Designing a minibinder against a BlaI/MecI/CopY family regulator

The site on this bacterial BlaI/MecI/CopY family transcriptional regulator is a largely helical surface where lysines and arginines surround a patch of aromatic and small polar side chains. A binder has to cover that patch while giving the charges either a partner or access to water. All structures and binding effects described here are computed, not measured in a laboratory.

Target sequence: MARPEIRLHEGELNVMELLWANKVLAARDISKIIKEYIGWEKNTTYTVIKRLIDKGAIKREDPGFLCRAAISKRTVQNIETKALLDKLYNGSLSTFLADYLKNQDLNRAEILELERILSEQRF

Starting 65-residue minibinder: SSEEVEEIERFIEEALRNGESVEDLIRDLYERSEFFFEDFRETGDPKAYRYAAAAEYKAVKLARR

Predicted complex (target, then binder):
Amino acid sequence: MARPEIRLHEGELNVMELLWANKVLAARDISKIIKEYIGWEKNTTYTVIKRLIDKGAIKREDPGFLCRAAISKRTVQNIETKALLDKLYNGSLSTFLADYLKNQDLNRAEILELERILSEQRF
Amino acid sequence: SSEEVEEIERFIEEALRNGESVEDLIRDLYERSEFFFEDFRETGDPKAYRYAAAAEYKAVKLARR
Repeated sequence: MARPEIRLHEGELNVMELLWANKVLAARDISKIIKEYIGWEKNTTYTVIKRLIDKGAIKREDPGFLCRAAISKRTVQNIETKALLDKLYNGSLSTFLADYLKNQDLNRAEILELERILSEQRF
Repeated sequence: SSEEVEEIERFIEEALRNGESVEDLIRDLYERSEFFFEDFRETGDPKAYRYAAAAEYKAVKLARR
């Protein structure tokens, strides 16, 4: 199994969200849904699906060109978060949090929830 | 129509730029044509037929080189 980290662009995530929500969809059905909500033509959606298959993010099943997610949403979230931290924050989560929280208007409930989460994270 | 042909042409240009072999590209174009033709048969969507025709036409042109 080749395992470079699978990086997904925004358009590719649109397709993966459907598969994570629906377990399996025919490529035709993916295209229909994507056209309605995002507006891509069928050729574009087909191209994105093929790229996701080539990357190992989608497993194709025949007959019927059925598509199933081959990676979990959690795995993609972890990969993309690390890439964001590396690209914009020199790999530092603390730098990201300090900068991001400084620029947000967090209400008191949100601050308390963050403090609860951090206090529960041990080791 | 020319819009569908242009989309297929952009796909071909990008695939070649990324180093995909001509043989693999021809196979992809025939597979793409079959997918859209079946979509047309099931839905009647004329755009699917035009994508199928464009992909097949380009596959034939590439195979003649």

In the starting model, the binder's second helix makes most of the contacts, with its first and third helices at the edges. Substitutions are always in the binder, and each variant is built on and compared with the template, meaning the best design so far.

If the binder is given D28S, it is expected to bind the target worse. D28, on helix 2, only grazes target Y46 and K50, yet with serine there the model cannot place the binder reliably. A carboxylate can attract a lysine without a close contact, so the lost charge may be the reason.

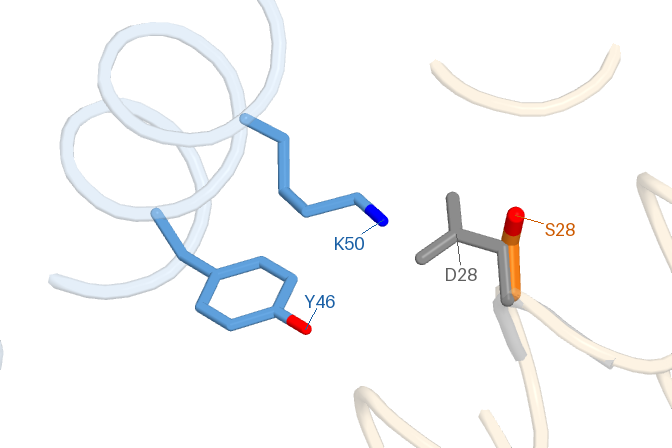
Overlay of D28S near target Y46 and K50, with the old side chain gray, the new one orange and target residues blue. These views use one predicted model apiece and draw its polar contacts as dashes; only those that persist from model to model count as bonds in the text.

With N18D included, the binder is predicted to outbind the template by a wide margin. Neither residue at this helix 1 position keeps a contact with the target, so local contacts do not explain the gain. Elsewhere, binder D28 gains a salt bridge to target K50, binder F36 meets target Y46, and binder Y51 meets target K42. Extra negative charge may suit this basic surface. The variant becomes the template.

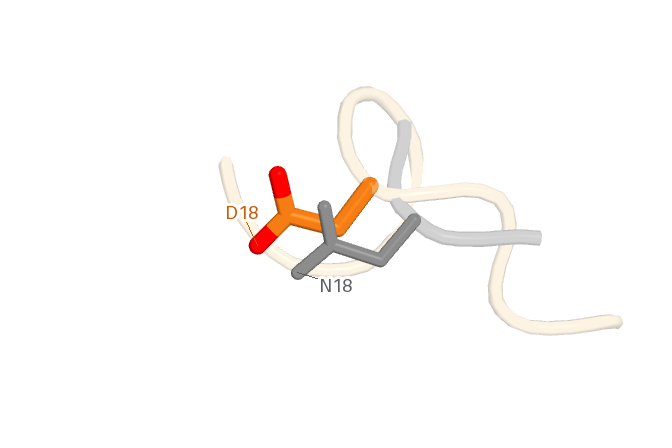
N18D, with no target residue close enough to draw.

The binder bearing F11Y+R32L+F35M+Y51F is expected to stick far worse than the template. In the template, binder R32 hydrogen bonds to target N43 and T47, while binder F35 nestles among target A27, R28, Y46 and F65. Binder F11 and Y51 add packing from the flanking helices. The variant has no dependable binding mode, and the blame cannot be assigned to one substitution.

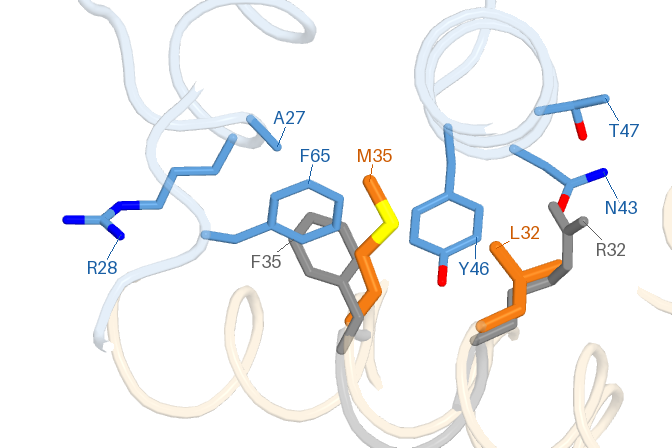
Overlay of F35M and R32L near target A27, R28, N43, Y46, T47 and F65.

Give the binder K47E and it is predicted to bind worse. K47, on helix 3, forms a salt bridge with target E41. Glutamate puts two negative charges side by side instead, which probably costs more than it gains from the site's overall positive charge.

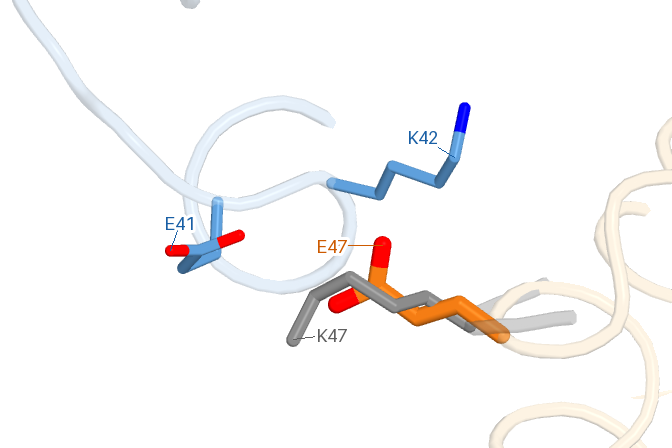
K47E beside target E41 and K42.

As long as E20Q+D28N+R32L+D39G is included, the binder is predicted to underperform the template badly. Loop residue E20 has no lasting contact, but binder D28 and D39 pair with target K50 and K42, respectively. Both charges go, along with the hydrogen-bonding group of binder R32, and no clear docking remains. Glycine may also weaken helix 2.

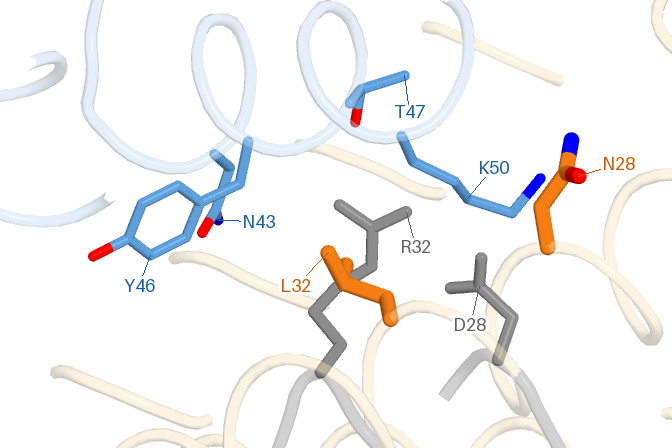
R32L and D28N with target N43, Y46, T47 and K50.

The binder bearing E7L sticks far worse than the template in the prediction. E7, on helix 1, lies against target E41, and with leucine the binder's placement becomes uncertain. Removing an acid from beside another acid looks harmless, so the contacts leave this result unexplained.

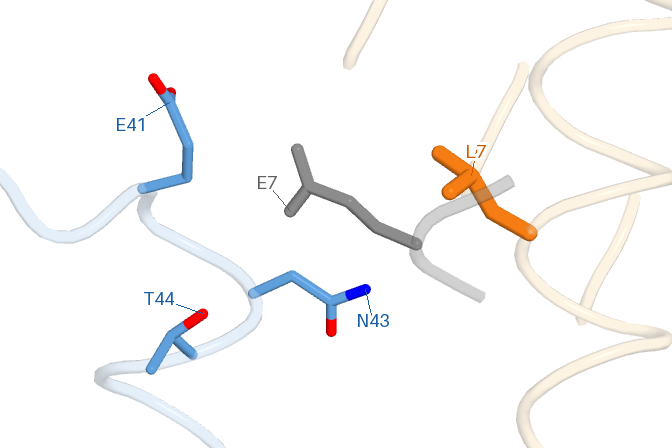
E7L near target E41, N43 and T44.

If the binder is given I8Y+R32K+F35N+F36I, it is predicted to bind much worse. I8 only brushes target N43, but the other three residues are central to helix 2 and all touch target Y46. The model finds no convincing complex, plausibly because two aromatic rings are lost and lysine cannot reproduce arginine's hydrogen-bond geometry.

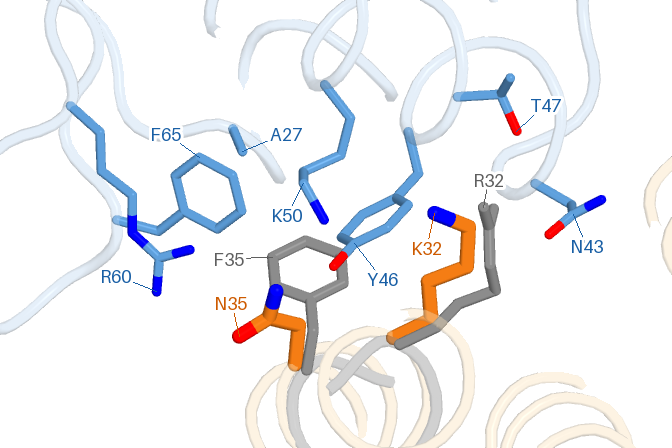
Overlay of F35N and R32K near target A27, N43, Y46, T47, K50, R60 and F65.

With E7A+D45N+A48S+Y51F included, the binder is expected to fall far short of the template. D45, in a binder loop, forms a salt bridge with target K42, which binder Y51 also contacts and binder A48 just reaches. The variant does not settle on the target. Neutralizing D45 is a reasonable suspect, though this combination does not isolate it.

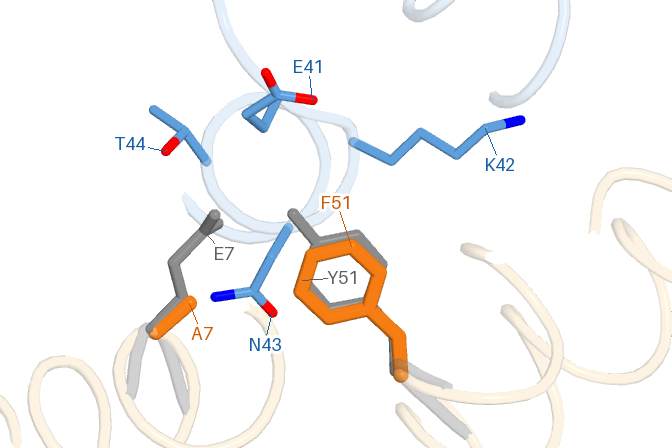
Overlay of Y51F and E7A near target E41, K42, N43 and T44.

The binder bearing E20D+D28N+F35H+K47F is predicted to hold the target far more weakly than the template does. It gives up the charges that pair with target K50 and E41, and puts a smaller, more polar ring at binder position 35. Any of these could account for the lack of a well-defined complex.

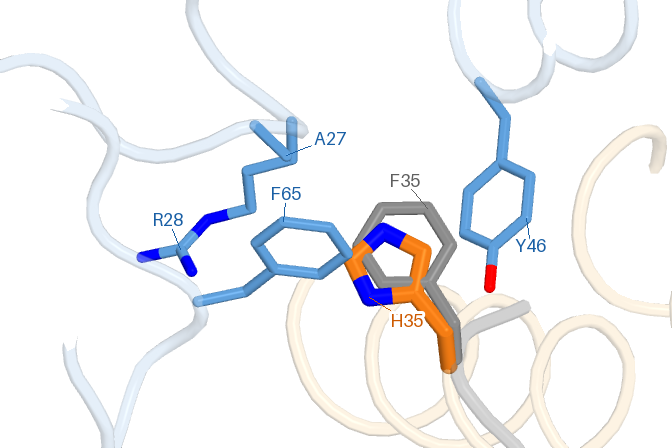
Overlay of F35H among target A27, R28, Y46 and F65.

Give the binder L16K+E20M+Y51F+R65Q and it is predicted to bind about the same. Binder positions 16, 20 and 65 make no persistent contact before or after. F51 rests on target K42 and N43 just as the tyrosine does, suggesting that the hydroxyl is dispensable. Binder K47 also comes near the like-charged target K35. The template stays unchanged.

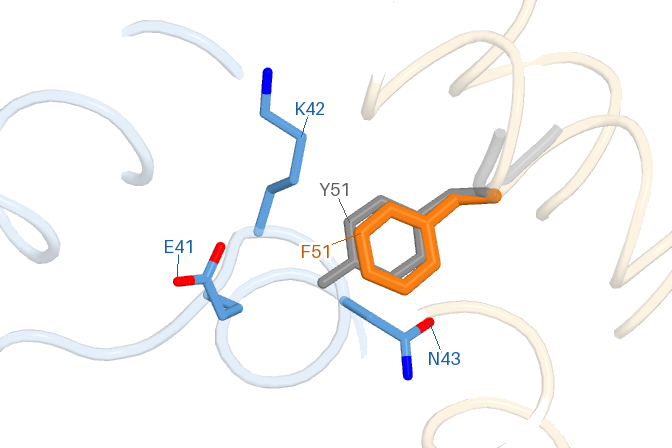
Y51F beside target E41, K42 and N43.

As long as F36M is included, the binder is expected to trail the template by a long way. F36 sits on helix 2 against target K42, N43 and Y46, and methionine leaves the docking unresolved. Since both are hydrophobic, the broad, rigid ring is probably what matters.

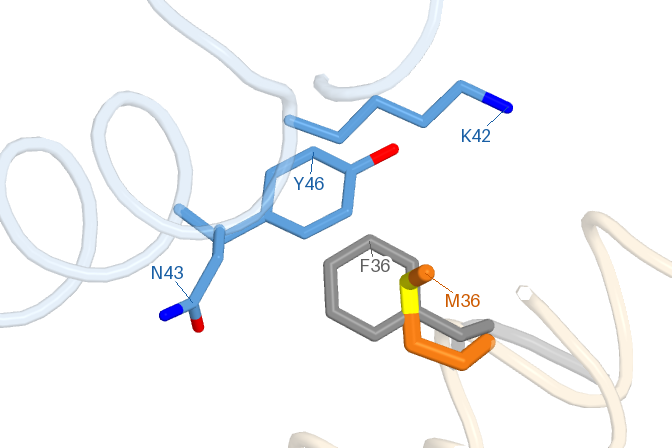
F36M with target K42, N43 and Y46.

The binder bearing F35L is modelled as sticking far worse than the template. Phenylalanine spans target A27, R28, Y46 and F65, whereas leucine yields no trustworthy placement. The shorter, branched side chain may be unable to reach across that patch.

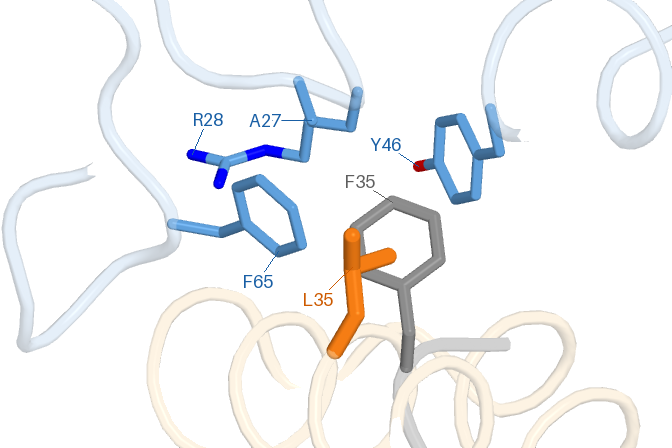
F35L among target A27, R28, Y46 and F65.

If the binder is given E7R+F11Y+R32H+F35Y, it is expected to bind far worse. The rings that contact target T47 and the patch around target Y46 each gain a hydroxyl, and histidine may be too short for the hydrogen bonds of binder R32. E7R also adds positive charge near a basic site. No reliable complex emerges, and the causes cannot be separated.

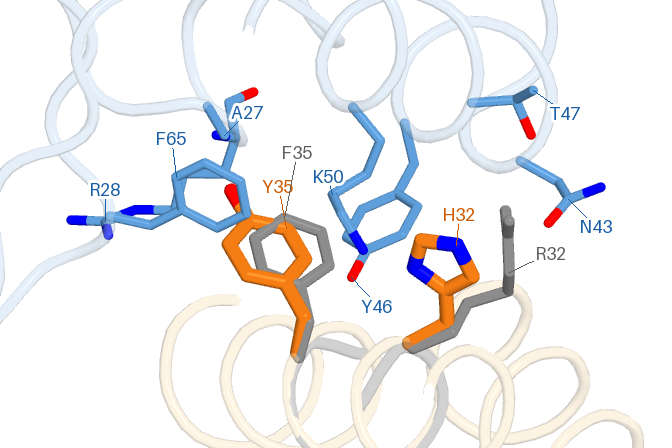
Overlay of F35Y and R32H near target A27, R28, N43, Y46, T47, K50 and F65.

With F35D included, the binder is predicted to underperform the template severely. The ring's packing against target A27, R28, Y46 and F65 is gone, and so is any clear binding mode. Even with an arginine nearby, a small, strongly hydrated acid seems a poor replacement for that nonpolar surface.

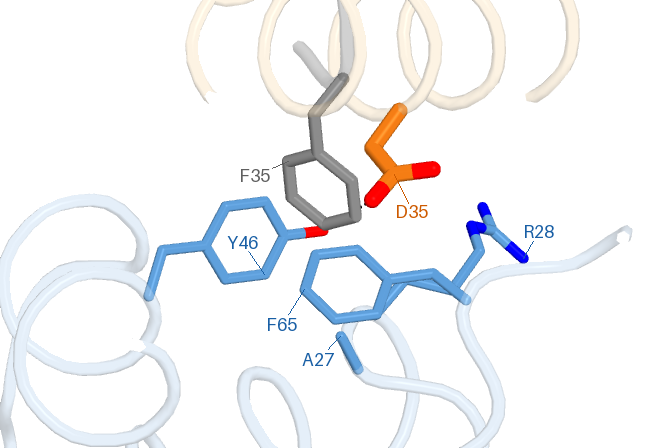
F35D among target A27, R28, Y46 and F65.

The binder bearing E7L+E20Q+R32L+F35M is predicted to stick better than the template. The binder shifts on the target. Binder position 7 leaves target E41 and packs against target N43, T44 and T47, while binder Q20 gains a hydrogen bond to target R51. Binder L32 trades the arginine's hydrogen bonds for packing with target T47 and K50. Binder M35 keeps target Y46 and F65, leaves target A27 and R28, and picks up target K50.

The shift also moves binder F11 from target T47 to target K50 and R51, and gives binder D18 a salt bridge to that arginine. Binder F36 and Y51 lose touch with target K42. E7L alone, and R32L+F35M in other company, are predicted to be very harmful, so these substitutions probably depend on one another to support the new arrangement. All four join N18D in the template.

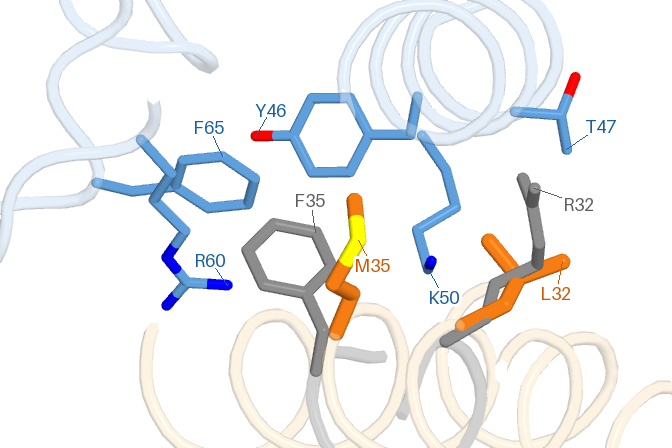
Overlay of F35M and R32L near target Y46, T47, K50, R60 and F65.

Give the binder D39F and it is predicted to bind much worse. Phenylalanine still lies against target K42 and Y46, but cannot make the aspartate's salt bridge to that lysine, and the bridge from binder D45 disappears too. Target K42 appears to need a countercharge more than extra hydrophobic cover.

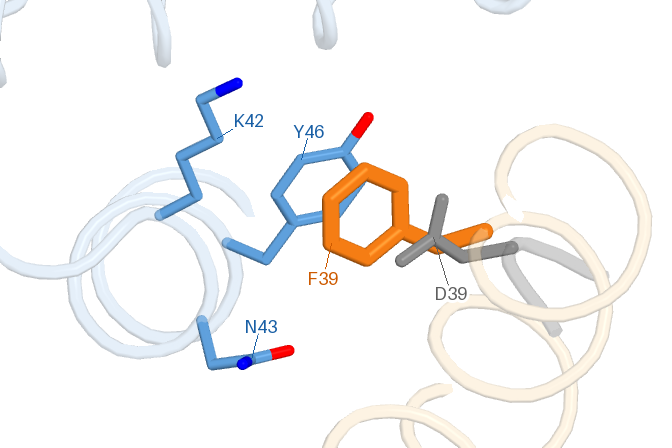
D39F beside target K42, N43 and Y46.

As long as L32N+M35Q+F36V+D39R is included, the binder is expected to lag far behind the template. The helix 2 face covering target Y46, T47 and K50 becomes more polar and loses its ring, while an arginine replaces an acid paired with target K42. Poorer packing and repulsion may both contribute to the model's failure to place it.

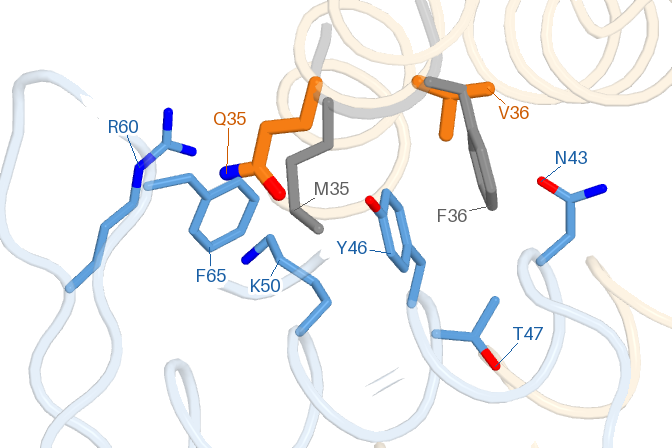
Overlay of F36V and M35Q near target N43, Y46, T47, K50, R60 and F65.

The binder bearing D28S is predicted to stick worse than the current template. Here D28 forms a salt bridge with target K50 but also sits near the acidic target D54. Serine hydrogen bonds to D54 and gives up the bridge, while target T47 gains contact with binder F11 and loses it with binder F36. The charge seems worth more than the relief from repulsion, consistent with the earlier D28S result.

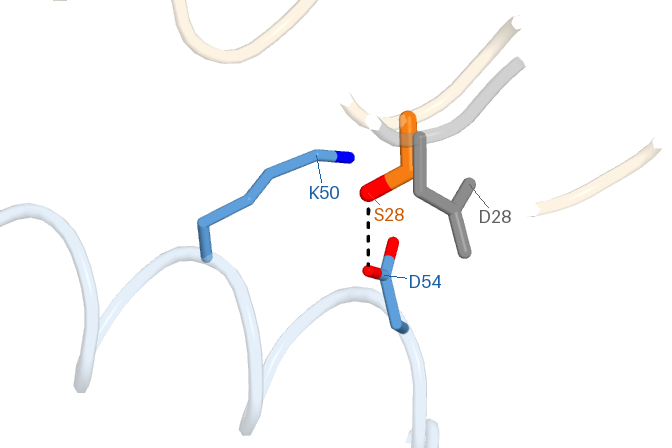
D28S with target K50 and D54.

The best design overall carries E7L+N18D+E20Q+R32L+F35M. It has a confidently modelled interface and is predicted to bind far better than the starting design.

Final sequence: SSEEVELIERFIEEALRDGQSVEDLIRDLYELSEMFFEDFRETGDPKAYRYAAAAEYKAVKLARR

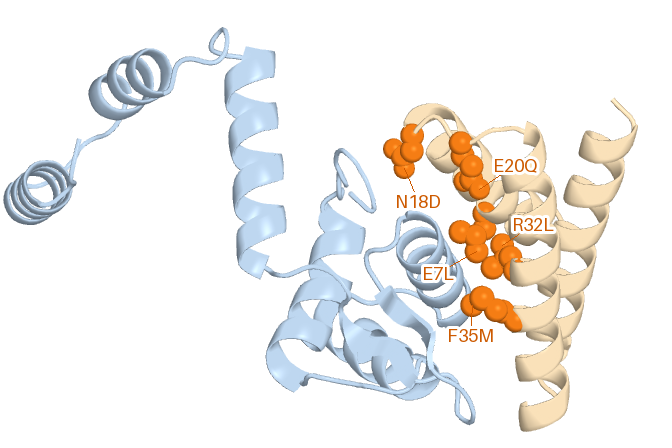
The whole final complex, with the target pale blue, the binder pale orange and side chains that differ from the start as orange spheres.

The predictions favor a hydrophobic center ringed by acids. Binder L32, M35 and F36 together cover target N43, Y46, T47, K50 and F65, with binder L7, F11 and Y51 packing alongside. Judging from the earlier arrangement, position 36 prefers its aromatic ring and position 51 accepts phenylalanine or tyrosine. Position 35 favors a nonpolar side chain with reach: phenylalanine originally, or methionine in combination with L7, Q20 and L32.

Around the rim, binder D39 and D45 pair with target K42, binder D28 and E31 with target K50, and binder E38 with target R60. Binder D18 engages target R51 and K55, and binder Q20 adds a hydrogen bond to that arginine. The predictions argue against removing the acids at binder positions 28 and 39, putting small or polar side chains in the center, and placing an acid at binder position 47, opposite target E41. They also favor keeping the jointly introduced substitutions together, since a side chain that suits one arrangement can be costly in another.